Fitting an antibody to a polar helix of an I78 family peptidase inhibitor

A surface rich in glutamate, glutamine and arginine poses a hard problem for a binder. Water already satisfies these side chains, so an antibody that covers them must replace the hydrogen bonds it removes. The target here, an I78 family peptidase inhibitor from Pseudomonadaceae, presents such a surface along a helix, interspersed with proline and leucine and bordered by loops and strands. All structures and changes in binding described here are computed by a model, and none is measured.

The target sequence is: MSKPRCVVLLFVALFLAGCQWDPAATEAAGNMCDSQHVQHLLGRIATPQLLEQARELAGAQSARLLRPDQVVTLEHDSRRLNVHTDKDLKIQRLTCG

The starting antibody Fv is: VH: QVQLQESGPGLVKPSETLSLTCTVSGFSSSTLNIHWVRQAPGKGLEWLGVIDSEGNAYYNTPFTSRLTISVDTSKNQFSLKLSSVTAADTAVYYCARMKNGALDHWGQGTLVTVSS VL: EIVLTQSPDFQSVTPKEKVTITCRASQSVDIYLHWYQQKPDQSPKLLIKHASTLQSGIPSRFSGSGSGTDFTLTINSLEAEDAATYYCQQTYDDPTTFGQGTKLEIK

Numbering runs sequentially along each chain, without an antibody scheme. In the starting model, the heavy-chain loops meet the target at Thr47, Pro48 and onward along the helix to Glu56, while the light-chain loop CDR-L3 reaches target Arg44, Thr47, Gln49 and Gln53. Each mutant is made from the current lead and compared with it, beginning with this Fv.

Aspartate in place of light-chain Tyr32, in CDR-L1, is predicted to diminish binding sharply. The tyrosine only grazes target Gln53 and Leu57, yet the mutant cannot be placed reliably on the target. Such light contacts do not explain so large an effect.

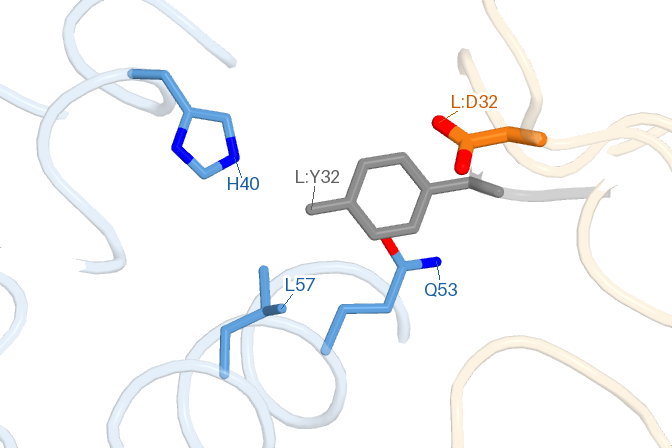
Aspartate (orange) in place of light-chain Tyr32 (gray), with target His40, Gln53 and Leu57 (blue). Each close-up shows one of several predicted models, with close polar atoms joined by dashes; the text counts only contacts that most of the models share.

Asparagine in place of light-chain Asp94, in CDR-L3, gives a large predicted loss. The aspartate hydrogen-bonds to target Thr47 and Gln49 and rests against Thr47, whereas the mutant has no dependable modelled complex. Since the amide is nearly the same size as the carboxylate, charge or hydrogen-bond acceptance probably matters here.

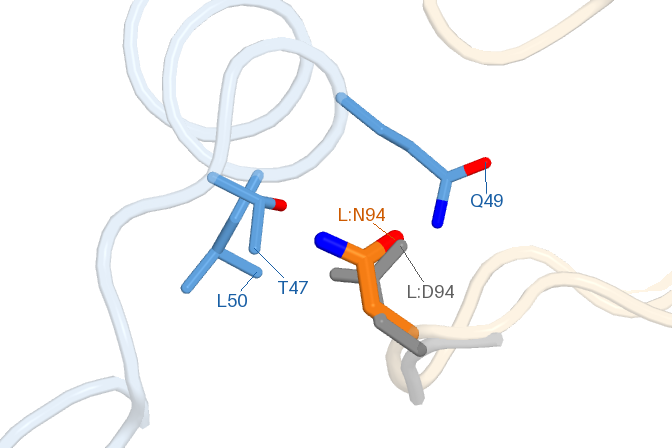
Asparagine in place of light-chain Asp94, overlaid on the earlier pose, with target Thr47, Gln49 and Leu50.

Phenylalanine in place of heavy-chain Asn100, in CDR-H3, is expected to hurt. The asparagine hydrogen-bonds to target Arg55, lies against Glu56 and bonds through its backbone to Glu52. The mutant's position is uncertain, but a nonpolar ring seems a poor substitute for an amide among these charged groups.

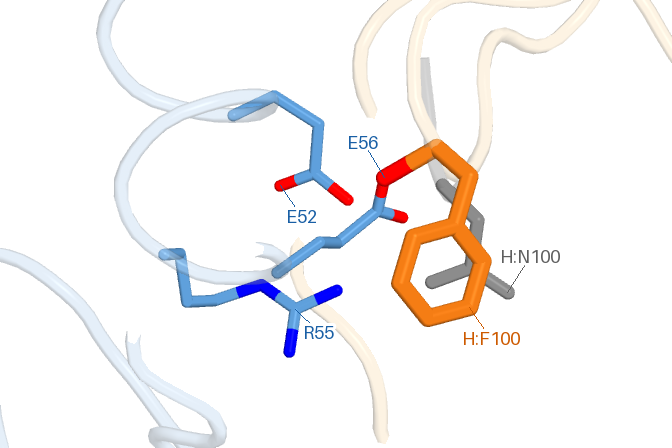
Phenylalanine in place of heavy-chain Asn100, with target Glu52, Arg55 and Glu56.

Asparagine in place of heavy-chain Asp52, in CDR-H2, brings a predicted loss. The aspartate makes only glancing contact with target Pro48, and the model finds no convincing arrangement for the mutant. The contacts leave this result unexplained.

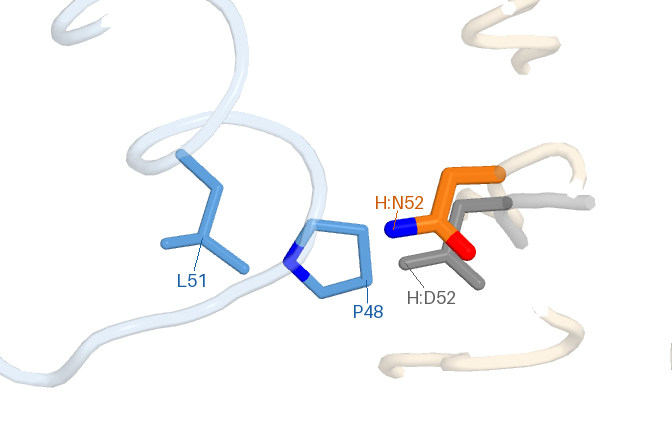
Asparagine in place of heavy-chain Asp52, with target Pro48 and Leu51.

Leucine in place of light-chain Asp94 is predicted to diminish binding. Leucine branches much as aspartate does, but its side chain cannot hydrogen-bond to target Thr47 or Gln49. That is a plausible cost, although there is no trustworthy structure of the mutant to confirm it.

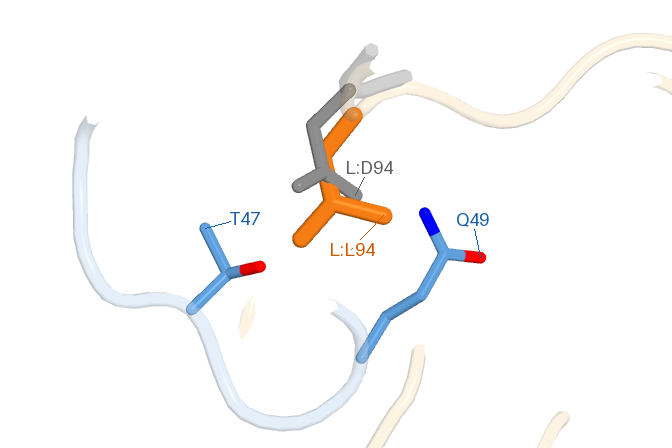
Leucine in place of light-chain Asp94, overlaid on the earlier pose, with target Thr47 and Gln49.

Glutamate in place of light-chain Tyr32 is expected to hurt. The ring that brushes target Gln53 and Leu57 is gone, and the new contacts cannot be assigned. Both acids fare worse than tyrosine, which may reflect either the missing ring or an unwelcome negative charge.

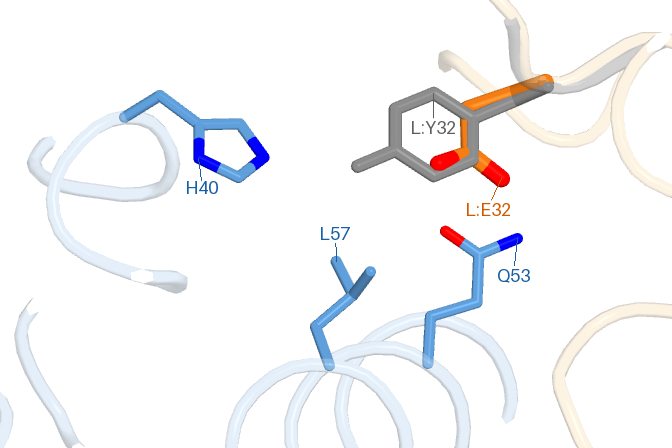
Glutamate in place of light-chain Tyr32, overlaid on the earlier pose, with target His40, Gln53 and Leu57.

With aspartate in place of heavy-chain Asn56, in CDR-H2, the predicted loss is large. The asparagine just reaches target Pro48, and the mutant settles into no reliable pose. One possible reason is that a carboxylate pays more than an amide does for shedding water beside a nonpolar proline.

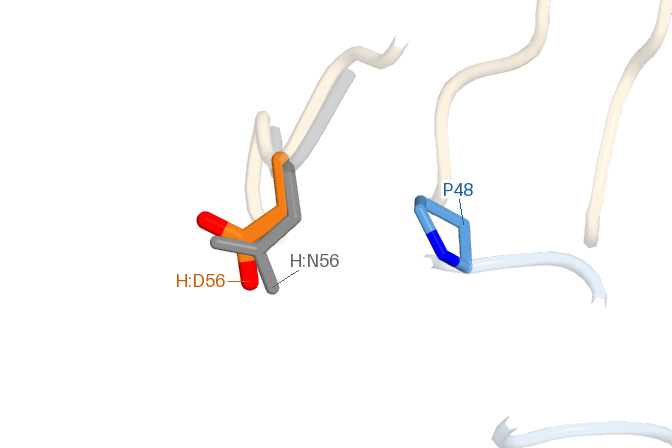
Aspartate in place of heavy-chain Asn56, overlaid on the earlier pose, with target Pro48.

A mutant with histidine in place of heavy-chain Asn100 and serine in place of light-chain Tyr32 is predicted to diminish binding greatly. It gives up both the amide that bonds to target Arg55 and the ring near Gln53 and Leu57. Its own contacts are uncertain, and the loss cannot be divided between the edits.

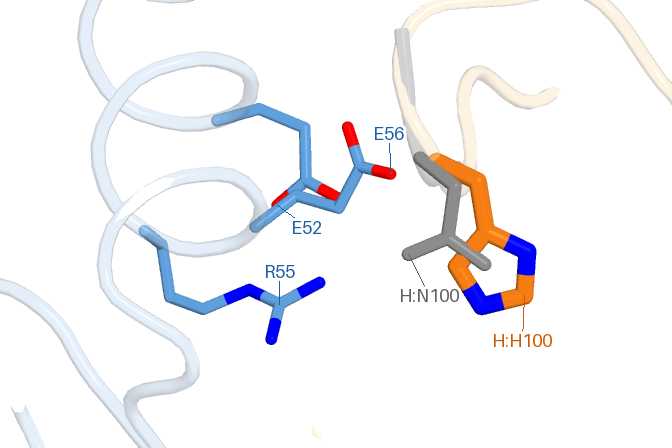
Histidine in place of heavy-chain Asn100, overlaid on the earlier pose, with target Glu52, Arg55 and Glu56.

Serine in place of light-chain Thr91, in CDR-L3, is expected to hurt badly. The threonine sits against target Gln49, and its backbone hydrogen-bonds to Gln53. Serine keeps the hydroxyl and lacks only a methyl group, yet no credible complex emerges. That methyl may supply packing or help to shape the loop.

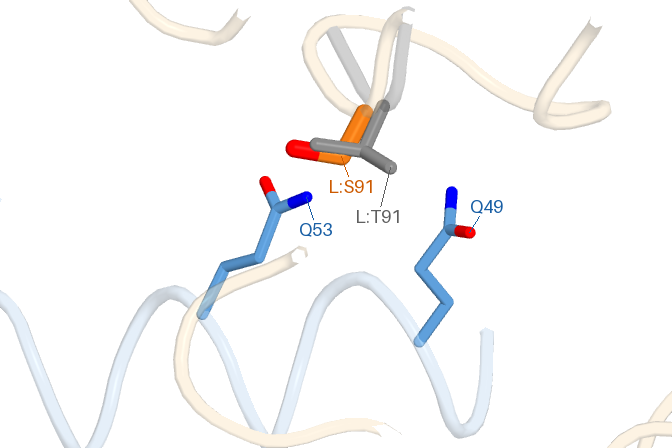
Serine in place of light-chain Thr91, overlaid on the earlier pose, with target Gln49 and Gln53.

Threonine in place of heavy-chain Asp52 produces a large predicted loss. The mutant cannot be positioned with confidence, and the aspartate's faint contact with target Pro48 offers little explanation. Since asparagine also falls short here, the aspartate may serve the conformation of its own loop.

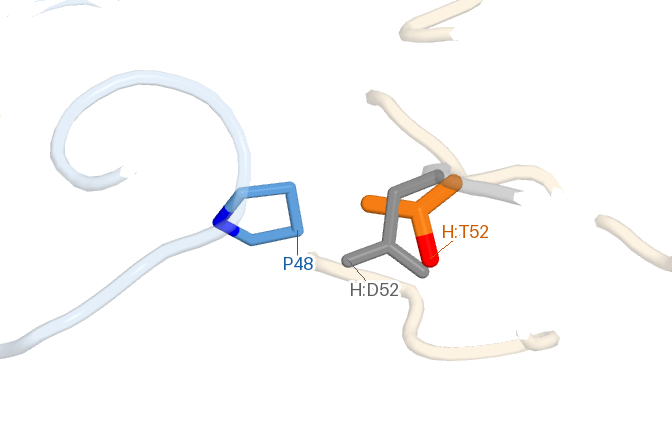
Threonine in place of heavy-chain Asp52, overlaid on the earlier pose, with target Pro48.

Serine in place of light-chain Asp94 is predicted to diminish binding severely. The model leaves the new contacts unresolved, but a short, neutral hydroxyl probably cannot reproduce the carboxylate's bonds to target Thr47 and Gln49. Polarity alone appears insufficient, and the starting Fv is still the current lead.

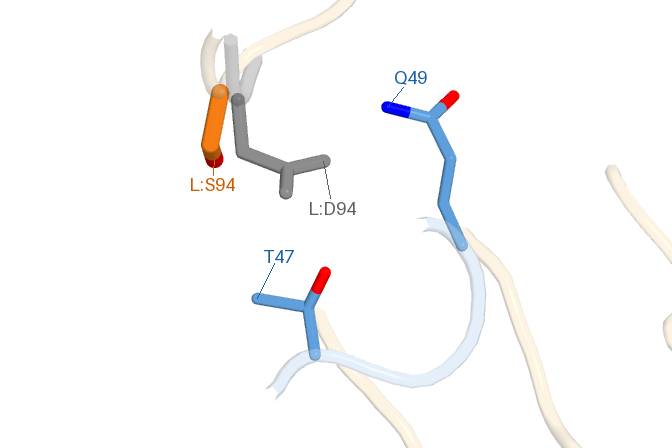
Serine in place of light-chain Asp94, overlaid on the earlier pose, with target Thr47 and Gln49.

Serine in place of heavy-chain Gly101, in CDR-H3, is predicted to boost binding greatly. Glycine scarcely meets target Glu56, whereas serine forms a hydrogen bond with it. A small donor suits a carboxylate at close range, and replacing glycine may also steady the loop. This mutant becomes the current lead, so Ser101 is carried forward.

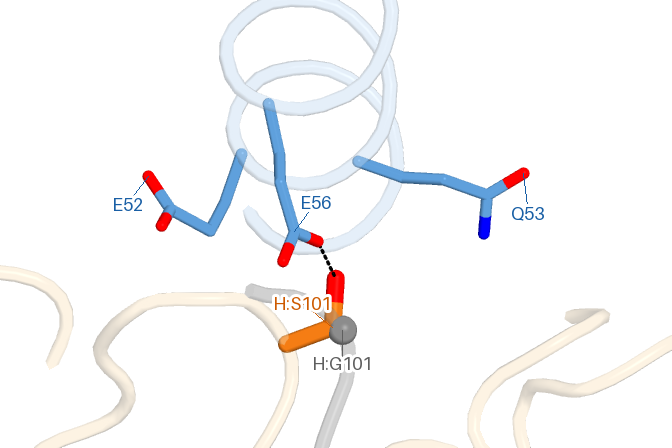
Serine in place of heavy-chain Gly101, with target Glu52, Gln53 and Glu56.

Phenylalanine in place of heavy-chain Asn33, in CDR-H1, together with leucine in place of heavy-chain Asp52, gives a predicted loss. In the current lead both original residues lie against target Pro48, and Asn33 hydrogen-bonds to its backbone. The phenylalanine instead meets target Leu51, while the leucine only skims Pro48 and Leu51.

The changes spread further. Heavy-chain Tyr58 shifts from target Thr47 to Pro48, heavy-chain Ser101 gains a backbone bond to target Glu52, and light-chain Asp93 loses its salt bridge with target Arg44. The lost polar contacts may outweigh the new ones, but neither edit can be blamed alone, and neither is kept.

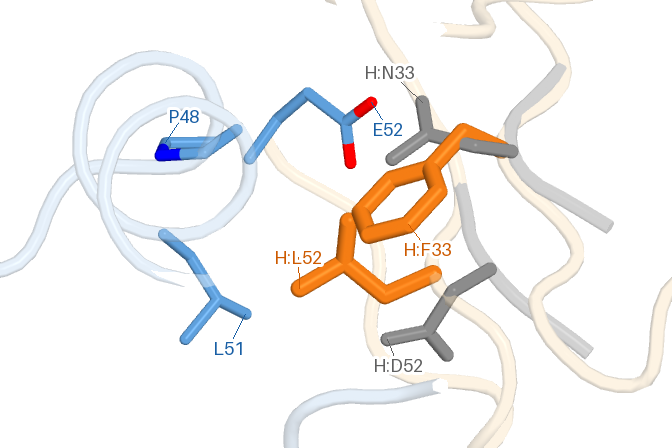
Phenylalanine and leucine in place of heavy-chain Asn33 and Asp52, the old binder overlaid on the new pose, with target Pro48, Leu51 and Glu52.

Isoleucine in place of light-chain Asp94 is expected to hurt. It preserves the packing against target Thr47 and Gln49 but forfeits the hydrogen bonds to both, and a new backbone bond from light-chain Tyr92 to target Gln49 apparently does not compensate. Together with the asparagine, leucine and serine mutants, this suggests that the position needs the carboxylate itself.

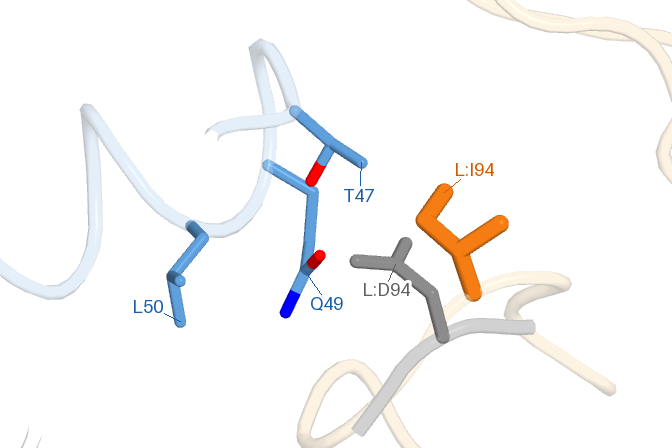
Isoleucine in place of light-chain Asp94, with target Thr47, Gln49 and Leu50.

Leucine in place of heavy-chain Asn56 brings a predicted gain. In the current lead the asparagine hydrogen-bonds to target Arg67. Leucine gives up that bond and nestles against target Thr47, Pro48, Leu65 and Leu89. Covering this largely nonpolar patch seems worth more than the bond, a reading that also fits the poor result with aspartate. The mutant, carrying heavy-chain Leu56 and Ser101, becomes the current lead.

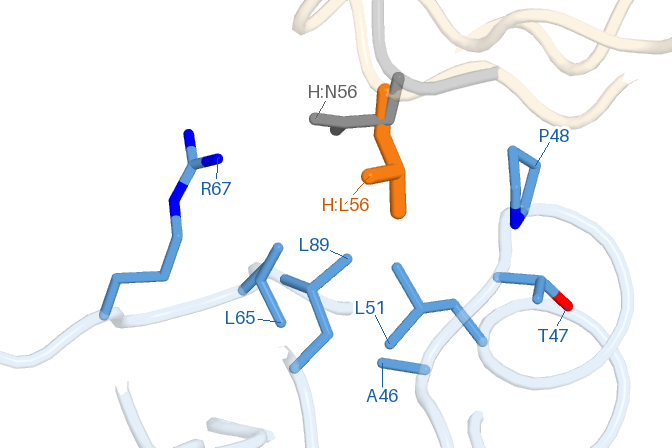
Leucine in place of heavy-chain Asn56, with target residues including Thr47, Pro48, Leu65, Arg67 and Leu89.

Asparagine in place of heavy-chain Thr31, combined with tyrosine in place of heavy-chain Asn33, is expected to help. Both lie in CDR-H1. Where the threonine hardly reaches target Ala63, the new asparagine hydrogen-bonds to that residue's backbone and rests on Ser62. The tyrosine loses the bond to the backbone of target Pro48 but lies against both Pro48 and Glu52.

Elsewhere, packing is lost between heavy-chain Asp52 and target Pro48, and between heavy-chain Asn100 and target Glu56. The gain may come from the bond to the strand, the broad ring against the helix, or both, since neither edit is tested alone. Both pass into the current lead.

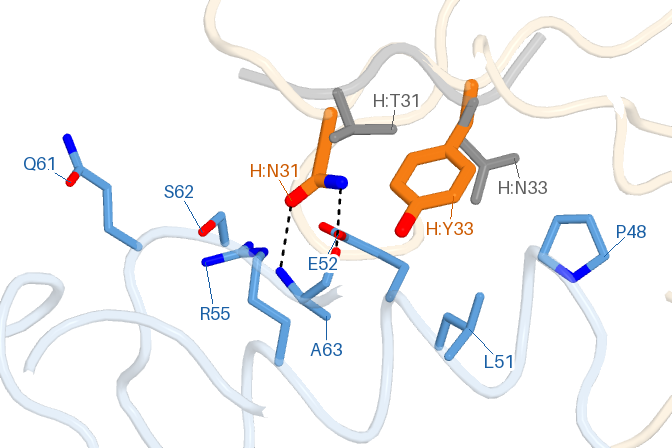
Asparagine and tyrosine in place of heavy-chain Thr31 and Asn33, with target residues including Pro48, Glu52, Ser62 and Ala63.

Phenylalanine in place of heavy-chain Lys99, in CDR-H3, leaves predicted binding essentially unchanged. The lysine has marginal contact with target Glu52. The ring instead leans on target Arg55, and heavy-chain Asn100 regains its packing against target Glu56. The added contact may simply offset the removal of a positive charge near an acid. The current lead keeps its lysine.

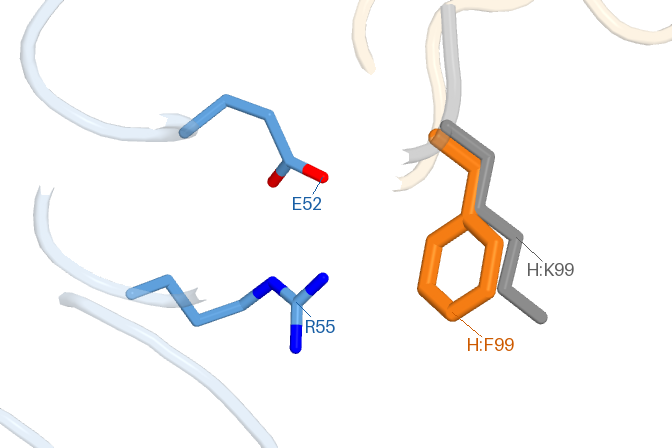
Phenylalanine in place of heavy-chain Lys99, with target Glu52 and Arg55.

Glutamine in place of heavy-chain Tyr33, with isoleucine in place of heavy-chain Met98 in CDR-H3, is predicted to diminish binding. Glutamine stays against target Pro48 and restores the bond to its backbone, but lacks the ring's contact with Glu52. Methionine lies along target Gln49 and Glu52, whereas the shorter, branched isoleucine only grazes Glu52. Heavy-chain Ser101 gains a backbone bond to target Glu52, and heavy-chain Leu56 parts from target Leu89. Thinner packing is a likely cause, though the share of each edit is unknown, and neither is kept.

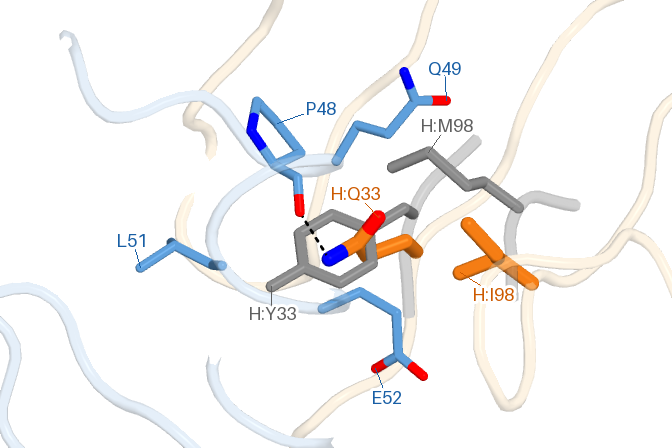
Glutamine and isoleucine in place of heavy-chain Tyr33 and Met98, with target Pro48, Gln49, Leu51 and Glu52.

The best design of the series therefore carries heavy-chain Asn31, Tyr33, Leu56 and Ser101, with the light chain unchanged. Its interface is modelled with confidence, and its predicted gain over the starting Fv is large.

Its sequence is: VH: QVQLQESGPGLVKPSETLSLTCTVSGFSSSNLYIHWVRQAPGKGLEWLGVIDSEGLAYYNTPFTSRLTISVDTSKNQFSLKLSSVTAADTAVYYCARMKNSALDHWGQGTLVTVSS VL: EIVLTQSPDFQSVTPKEKVTITCRASQSVDIYLHWYQQKPDQSPKLLIKHASTLQSGIPSRFSGSGSGTDFTLTINSLEAEDAATYYCQQTYDDPTTFGQGTKLEIK

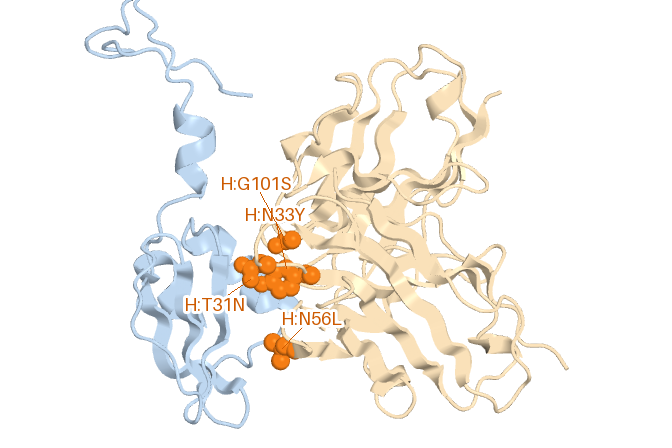
The whole final complex, with the target pale blue, the binder pale orange and the side chains that differ from the start as orange spheres.

The predictions favor a binder that answers the target's polar groups with well-placed hydrogen-bonding partners. Target Glu56 takes bonds from heavy-chain Ser101 and from light-chain His50 in CDR-L2, while heavy-chain Asn100 serves target Glu52 and Arg55. In CDR-L3, light-chain Asp93 pairs with target Arg44, and light-chain Asp94, preferred to every replacement tried, bonds to target Thr47 and Gln49.

Around target Pro48 the predictions favor nonpolar and aromatic packing. Heavy-chain Leu56 covers the patch extending to target Leu65 and Leu89, with heavy-chain Val50 and Tyr58 alongside and the flexible heavy-chain Met98 against the helix. An aromatic ring at heavy-chain position 33 and an amide at 31, reaching the target's strand, are supported as the pair Tyr33 and Asn31.

The predictions disfavor acids at heavy-chain position 56 or light-chain position 32, a neutral residue at light-chain position 94, and a nonpolar ring at heavy-chain position 100. They also favor retaining light-chain Tyr32 and Thr91 and heavy-chain Asp52, where a faint contact or a conservative substitution is no assurance that an edit is harmless.